Sequence changes in a minibinder designed against alkylmercury lyase

The target was alkylmercury lyase from Sulfolobaceae.

Target sequence: MSEEILNKITSHRPTNFKIIEQDSKEIYVYCALDVLLYAALTCNDIIVETTLSGENTRFKLDANSELILSFINPHDAEKLPPSYNTPSTICPYSRFFTNLEEFESWRNTLPEEIRHLVIPISVKEALFIIKRYVISSLDNG

Starting binder sequence: QHRRRGGSKAEQRALKIRIKRLMILIMRRVKKDRKDDDDDDDDDERIKRILAFALFIAFKLFFLFVNDQ

The predicted pose of the binder on its target:
Amino acid sequence: MSEEILNKITSHRPTNFKIIEQDSKEIYVYCALDVLLYAALTCNDIIVETTLSGENTRFKLDANSELILSFINPHDAEKLPPSYNTPSTICPYSRFFTNLEEFESWRNTLPEEIRHLVIPISVKEALFIIKRYVISSLDNG
Amino acid sequence: QHRRRGGSKAEQRALKIRIKRLMILIMRRVKKDRKDDDDDDDDDERIKRILAFALFIAFKLFFLFVNDQ
Repeated sequence: MSEEILNKITSHRPTNFKIIEQDSKEIYVYCALDVLLYAALTCNDIIVETTLSGENTRFKLDANSELILSFINPHDAEKLPPSYNTPSTICPYSRFFTNLEEFESWRNTLPEEIRHLVIPISVKEALFIIKRYVISSLDNG
Repeated sequence: QHRRRGGSKAEQRALKIRIKRLMILIMRRVKKDRKDDDDDDDDDERIKRILAFALFIAFKLFFLFVNDQ
């Protein structure tokens, strides 16, 4: 399952989410969630290059990160217009932010019908959840 | 009778089933940890956020395995 997931989140085309591995190999993924999944599934601290605070930024991602991750609350996903229910339209709402203030500023730019569907989580907590609940369930629990 | 495609379509159906089972397992583990750890009402918002994020991961994987892009 883990290899299948890594293959599915990896893009063959450049994206706004570049991962730079220890041997300088460059991997592209589709969103901020995929960056976390990649880090957790490979058990590696990684270097990420993506938009942060409006600029293309390169930073190290690890368990001590102070960053914020956004995502769409799936309990309300059926409230999205049909054009927003596909993978290509929900990935733009999973991004990194330096703090909650920057997340809120960005969320306020979204259309009102989707603004309340997007919620934040710390990268620290997101990585913990992935490792404790997602990865352990992939390996037969 | 439904038209069948090659192995990639059957593979996608098998992956959908595995993803749905993953969602169920995650929800059961989160509920178990809540019961074993604490039944304080102050933790309900944290548990809701954990479930939302875990389910978002499952939805993302489900859509990736269903859709070619």

All structures and effects on binding described here were computed, and none was measured.

The first variant, V30I/L55V, was predicted to bind about as well as its parent, the starting design. Binder residue 30 still lay against target Tyr133 and residue 55 against target Pro74, suggesting that both sites accepted a similar aliphatic side chain. Neither change was kept.

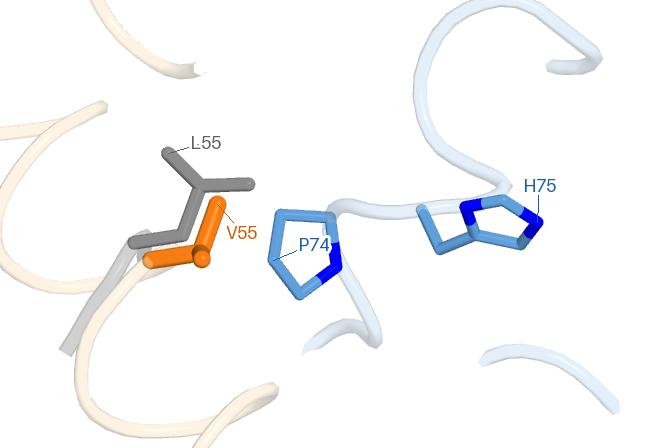
L55V beside target Pro74 and His75, with the old side chain in gray, the new one in orange and target residues in blue. Each close-up shows one of several predicted models, with close polar atoms joined by dashes; some don't hold up in repeat predictions, and the text doesn't count them.

A54L/K60H/F63Y was predicted to improve binding. In the binder's second helix, Leu54 packed against target Ile129 and Tyr133, where alanine had only grazed Ile129. His60 replaced the lysine's salt bridge to target Asp34 with packing and a hydrogen bond, while Tyr63 stayed on target Pro87. Fuller hydrophobic packing may have helped, although no change was tested alone. This variant became the parent.

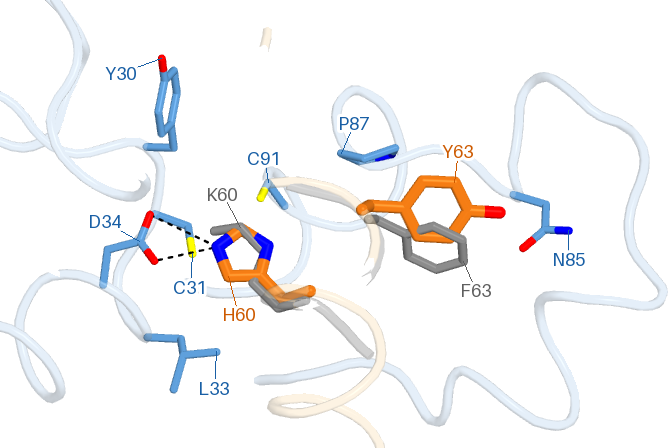
K60H and F63Y near target Leu33, Asp34 and Pro87.

I19V left predicted binding essentially unchanged and was not retained. Either side chain only brushed target Met1, so the lost carbon probably contributed little.

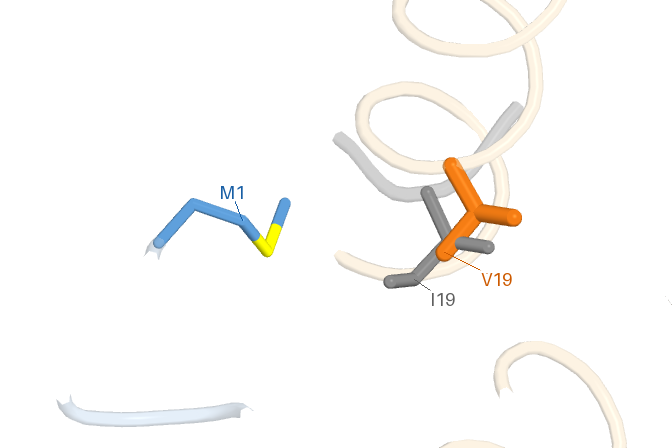
I19V next to target Met1.

The pair D33Q/I50L was predicted to impair binding. Binder Asp33 had formed a salt bridge with target Arg132 and a hydrogen bond with Tyr133, whereas the neutral glutamine made no lasting contact. Binder residue 50 shifted from target Ile129 to Ile121 and Glu125. Either the lost charge pair or the altered packing could have been responsible, and the parent was kept.

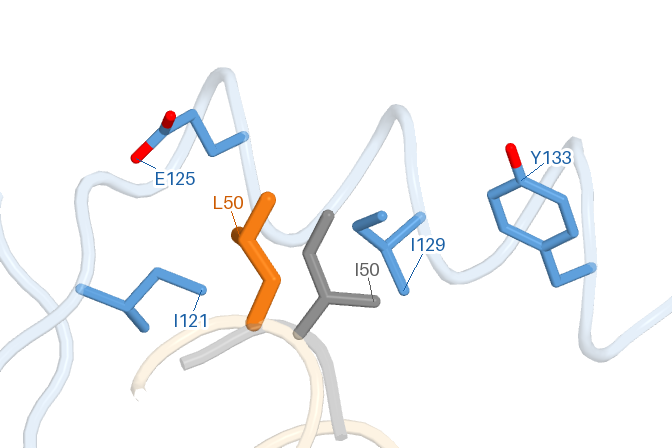
I50L among target Ile121, Glu125, Ile129 and Tyr133.

With I26A/D68K, binding was predicted to improve. Binder Ala26 kept contact with target Tyr133 and gained a backbone hydrogen bond to Ser137, perhaps because a smaller side chain let the first helix approach. In the binder's tail, Lys68 gave up the aspartate's salt bridge to target Lys8 but hydrogen-bonded to target Tyr30 and the backbone of Lys8 and Thr10. Both changes were carried forward.

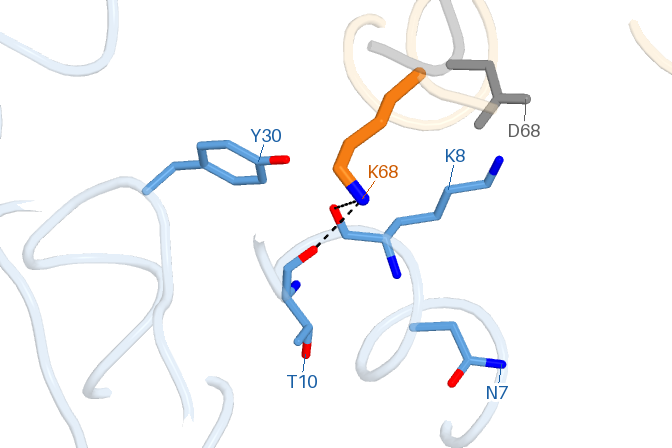
D68K with target Asn7, Lys8, Thr10 and Tyr30.

F56H/H60N/K68L impaired predicted binding and was discarded. Binder His56, smaller and more polar than phenylalanine, no longer reached target Leu33 or Ile90. Asn60 lost the hydrogen bond to target Asp34, and Leu68 retained none of the lysine's contacts. Any of these losses could have contributed.

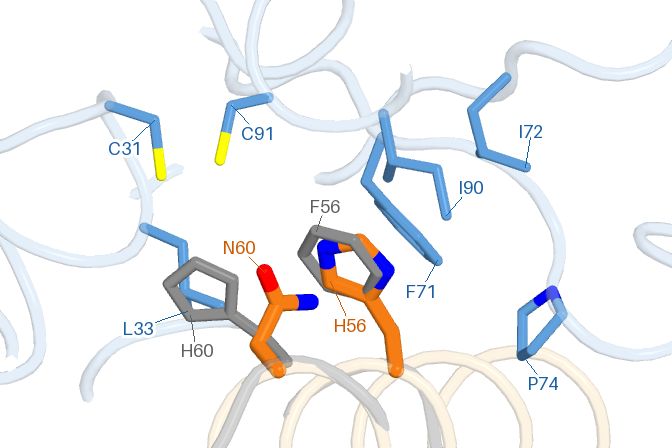
F56H and H60N near target Leu33, Phe71, Pro74 and Ile90.

The single change L25R was predicted to improve binding. Binder Arg25 rested on target Ser137 as leucine had, and also hydrogen-bonded to its backbone. Ser137 ends a target helix, where free carbonyl groups readily accept hydrogen bonds, which plausibly explained the gain. Arg25 entered the parent.

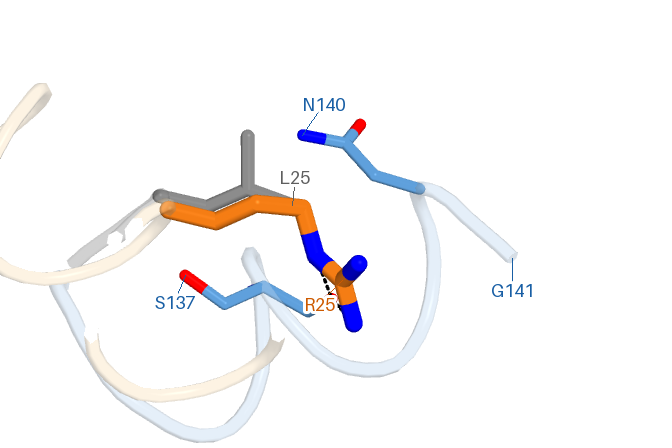
L25R beside target Ser137, Asn140 and Gly141.

For I50T/F56Y/L61F, no appreciable change in binding was predicted. Binder Thr50 kept the isoleucine's partners, Tyr56 kept most of the phenylalanine's, and Phe61 reached beyond target Ile5 to Leu37 and Val134. Losses elsewhere, including the salt bridge from binder Arg46 to target Glu125, may have offset the added packing. The parent was retained.

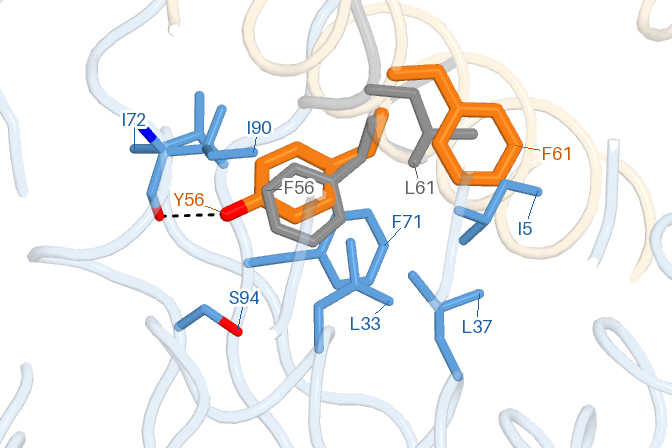
F56Y and L61F among target Ile5, Leu33, Leu37 and Phe71.

F56Y/F59M/K68H was predicted to leave binding much as it was. Binder Tyr56 remained on target Leu33, Phe71 and Pro74, and residue 59 moved from target Pro74 to Ala77. His68 held on to target Tyr30 but lost the lysine's backbone hydrogen bonds, suggesting that these were dispensable. The changes were not adopted.

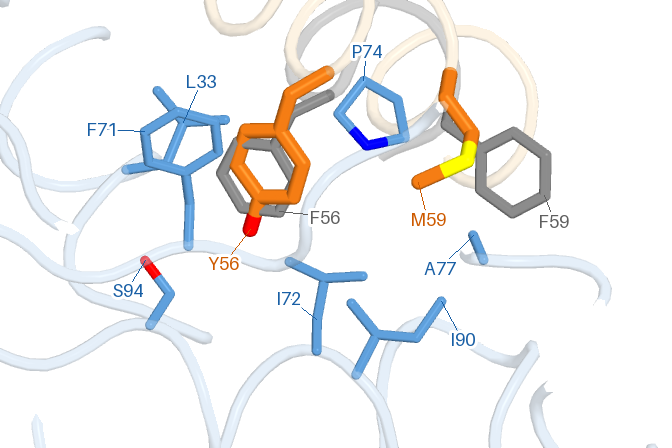
F56Y and F59M near target Leu33, Phe71, Pro74 and Ala77.

V30D/I50L/L61F was predicted to impair binding severely and was dropped. The binder could not be placed reliably on the target, so no new contacts could be read. A charge in place of binder Val30, which had lain against target Tyr133, was a plausible cause, but I50L had also appeared in an earlier impaired variant.

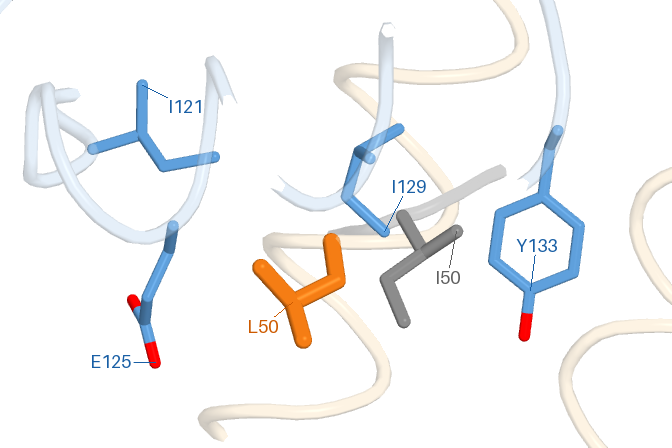
I50L with target Ile121, Glu125, Ile129 and Tyr133.

The variant R18I/F53Y/L55F was predicted to impair binding. Binder Ile18 lost the arginine's salt bridge to target Glu4, and Phe55 touched target Pro74 but not His75. Tyr53 kept the phenylalanine's extensive packing and added a hydrogen bond to the backbone of target Ala126, although burying a hydroxyl in so hydrophobic a site may have been costly. The parent stood.

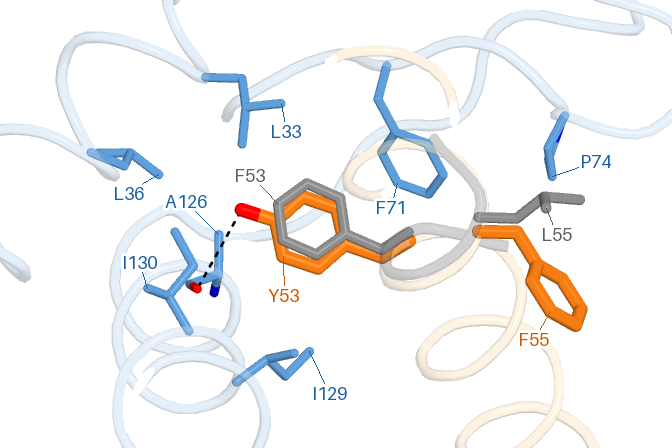
F53Y and L55F among target Leu33, Phe71, Pro74, Ala126 and Ile130.

A52I/F59M/F65L improved predicted binding. The larger binder Ile52 spanned target Phe71 and Pro74, where alanine had met only Phe71. Met59 made only glancing contacts, and Leu65 lay on target Met1 and Glu4, leaving Ile5 and Lys8. Binder Asn67 also gained a backbone hydrogen bond to target Lys8. The added packing at position 52 was a possible but unisolated cause, and all three changes passed into the parent.

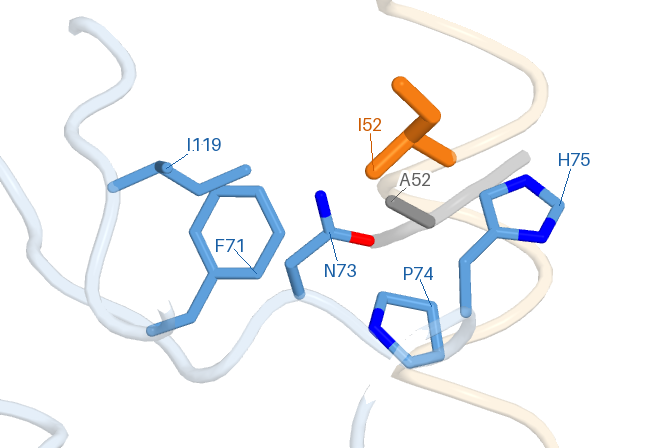
A52I beside target Phe71, Asn73 and Pro74.

On its own, F56Y had no evident effect on predicted binding and was not kept. The tyrosine preserved the contacts with target Leu33, Phe71, Pro74 and Ile90 while losing Ile72. The site apparently tolerated the hydroxyl without benefiting from it.

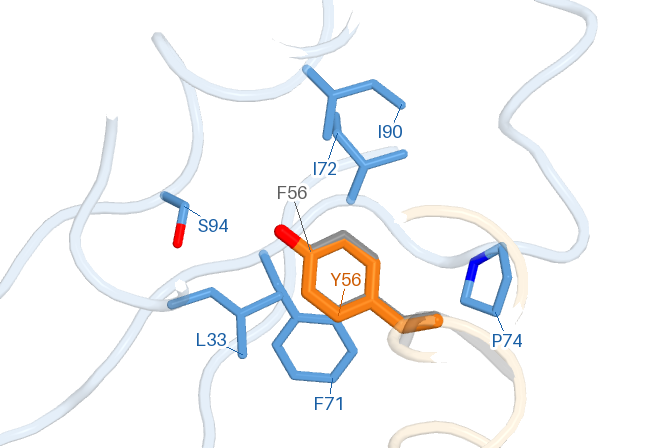
F56Y among target Leu33, Phe71, Ile72, Pro74 and Ile90.

For V30A/I50T/F56Y, a large impairment of binding was predicted, and the parent was retained. Binder Ala30 and Thr50 kept their partners, but Tyr56 lost target Ile90, and binder Arg18, Ala26 and Asn67 each lost a polar contact. Because I50T and F56Y had been tolerated in an earlier combination, reduced bulk at position 30 was the likeliest cause, though its own contacts did not explain the drop.

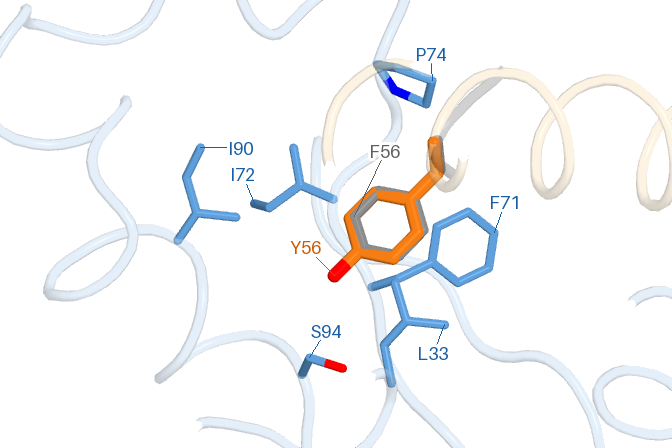
F56Y near target Leu33, Phe71, Pro74 and Ile90.

L22W/R25A/D33L was predicted to impair binding strongly. Binder Trp22 added contact with target Met1, but Ala25 let go of target Ser137, and Leu33 could not make the aspartate's bonds to target Arg132 and Tyr133. Binder Arg18 also lost its salt bridges to target Glu4 and Asp139. The variant was rejected, its extra hydrophobic surface seemingly no substitute for the first helix's polar contacts.

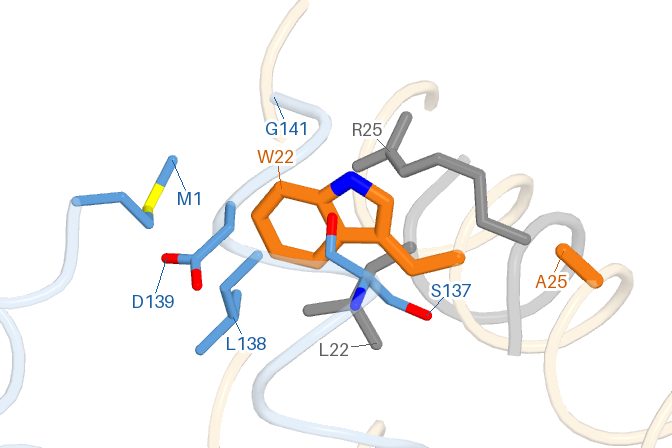
L22W and R25A with target Met1, Ser137 and Leu138.

With R25L/K68L/Q69F, predicted binding was greatly impaired. Returning binder residue 25 to leucine removed the hydrogen bond to target Ser137, consistent with the earlier gain from arginine. In the binder's tail, Leu68 packed on target Lys8, Phe69 found no stable partner, and Asn67 lost its hydrogen bond. The more hydrophobic tail may have added to the penalty, and nothing was carried forward.

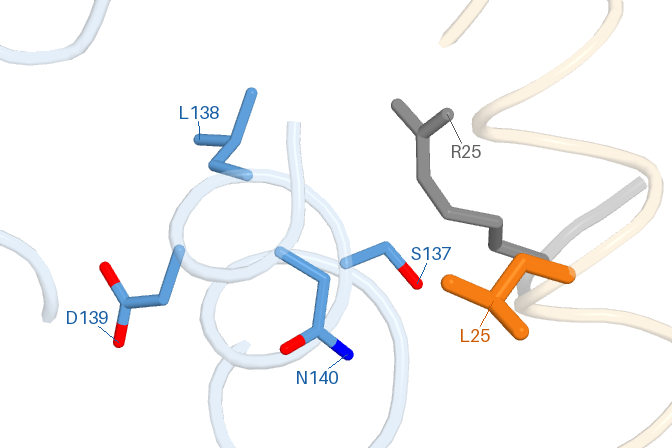
R25L beside target Ser137, Leu138 and Asp139.

K16R/R25I/F56Y was predicted to impair binding and was set aside. Binder residue 16 had no persistent target contact in either form, and F56Y alone had been neutral. This pointed to binder Ile25, whose side chain touched target Ser137 but could not hydrogen-bond to it. Binder Arg18 lost its salt bridges as well.

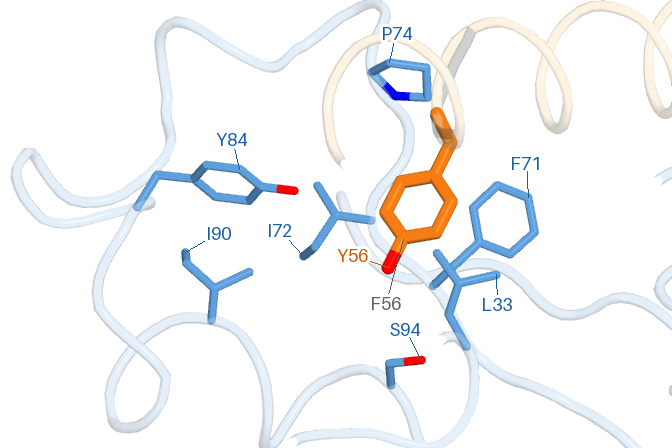
F56Y with target Leu33, Phe71, Pro74 and Tyr84.

I52P/F56Y/Q69N made little difference to predicted binding, so the parent was kept. Binder Pro52 retained target Phe71 but not Pro74, Tyr56 kept all the phenylalanine's partners, and residue 69 still only skimmed target Lys8. The tolerance of proline in a helix was not explained by the contacts, but it suggested that the reach of Ile52 to target Pro74 was not essential.

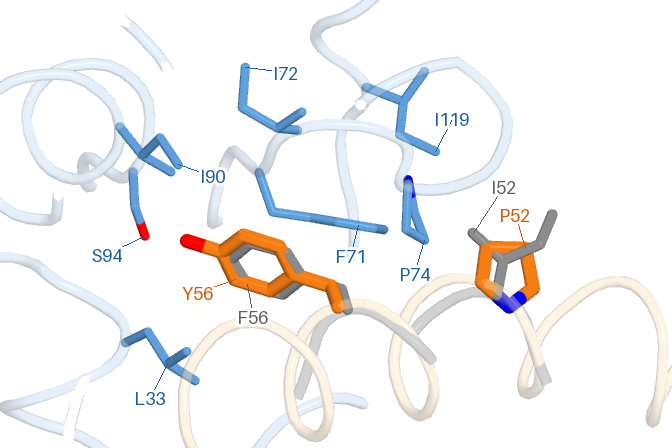
F56Y and I52P among target Leu33, Phe71, Pro74 and Ile119.

The best design overall carried L25R/I26A/A52I/A54L/F59M/K60H/F63Y/F65L/D68K. It was predicted to bind far better than the starting design, and its interface was modelled with confidence.

Final binder sequence: QHRRRGGSKAEQRALKIRIKRLMIRAMRRVKKDRKDDDDDDDDDERIKRILIFLLFIAMHLFYLLVNKQ

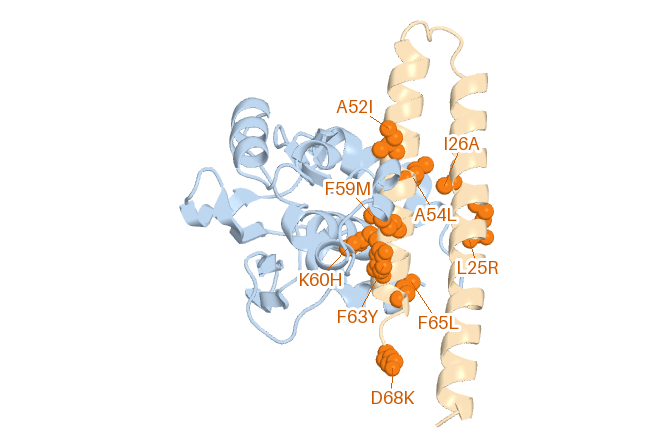
The whole final complex, with the target in pale blue, the binder in pale orange and side chains that differ from the start as orange spheres.

Against this target, the predictions favored a hydrophobic second helix supported by polar contacts from the first. Binder Phe53 occupied the site lined by target Leu33, Leu69, Phe71, Ile121, Ala126, Ile129 and Ile130, while phenylalanine or tyrosine at position 56 covered target Phe71, Pro74 and Ile90. Aliphatic residues at binder positions 50, 52, 54 and 57 surrounded these rings, and His60 hydrogen-bonded to target Asp34. On the first helix, the clearest preference was for Arg25, bonding to the backbone of target Ser137. Combined changes also supported a small residue at binder position 26, valine or isoleucine at 30 against target Tyr133, Asp33 opposite target Arg132, and Arg18 opposite target Glu4 and Asp139. The predictions disfavored variants with nonpolar residues at binder positions 18, 25, 33 or 68, alanine or aspartate at 30, leucine at 50, tyrosine at 53, or histidine at 56 together with asparagine at 60, although most of these were seen only alongside other changes.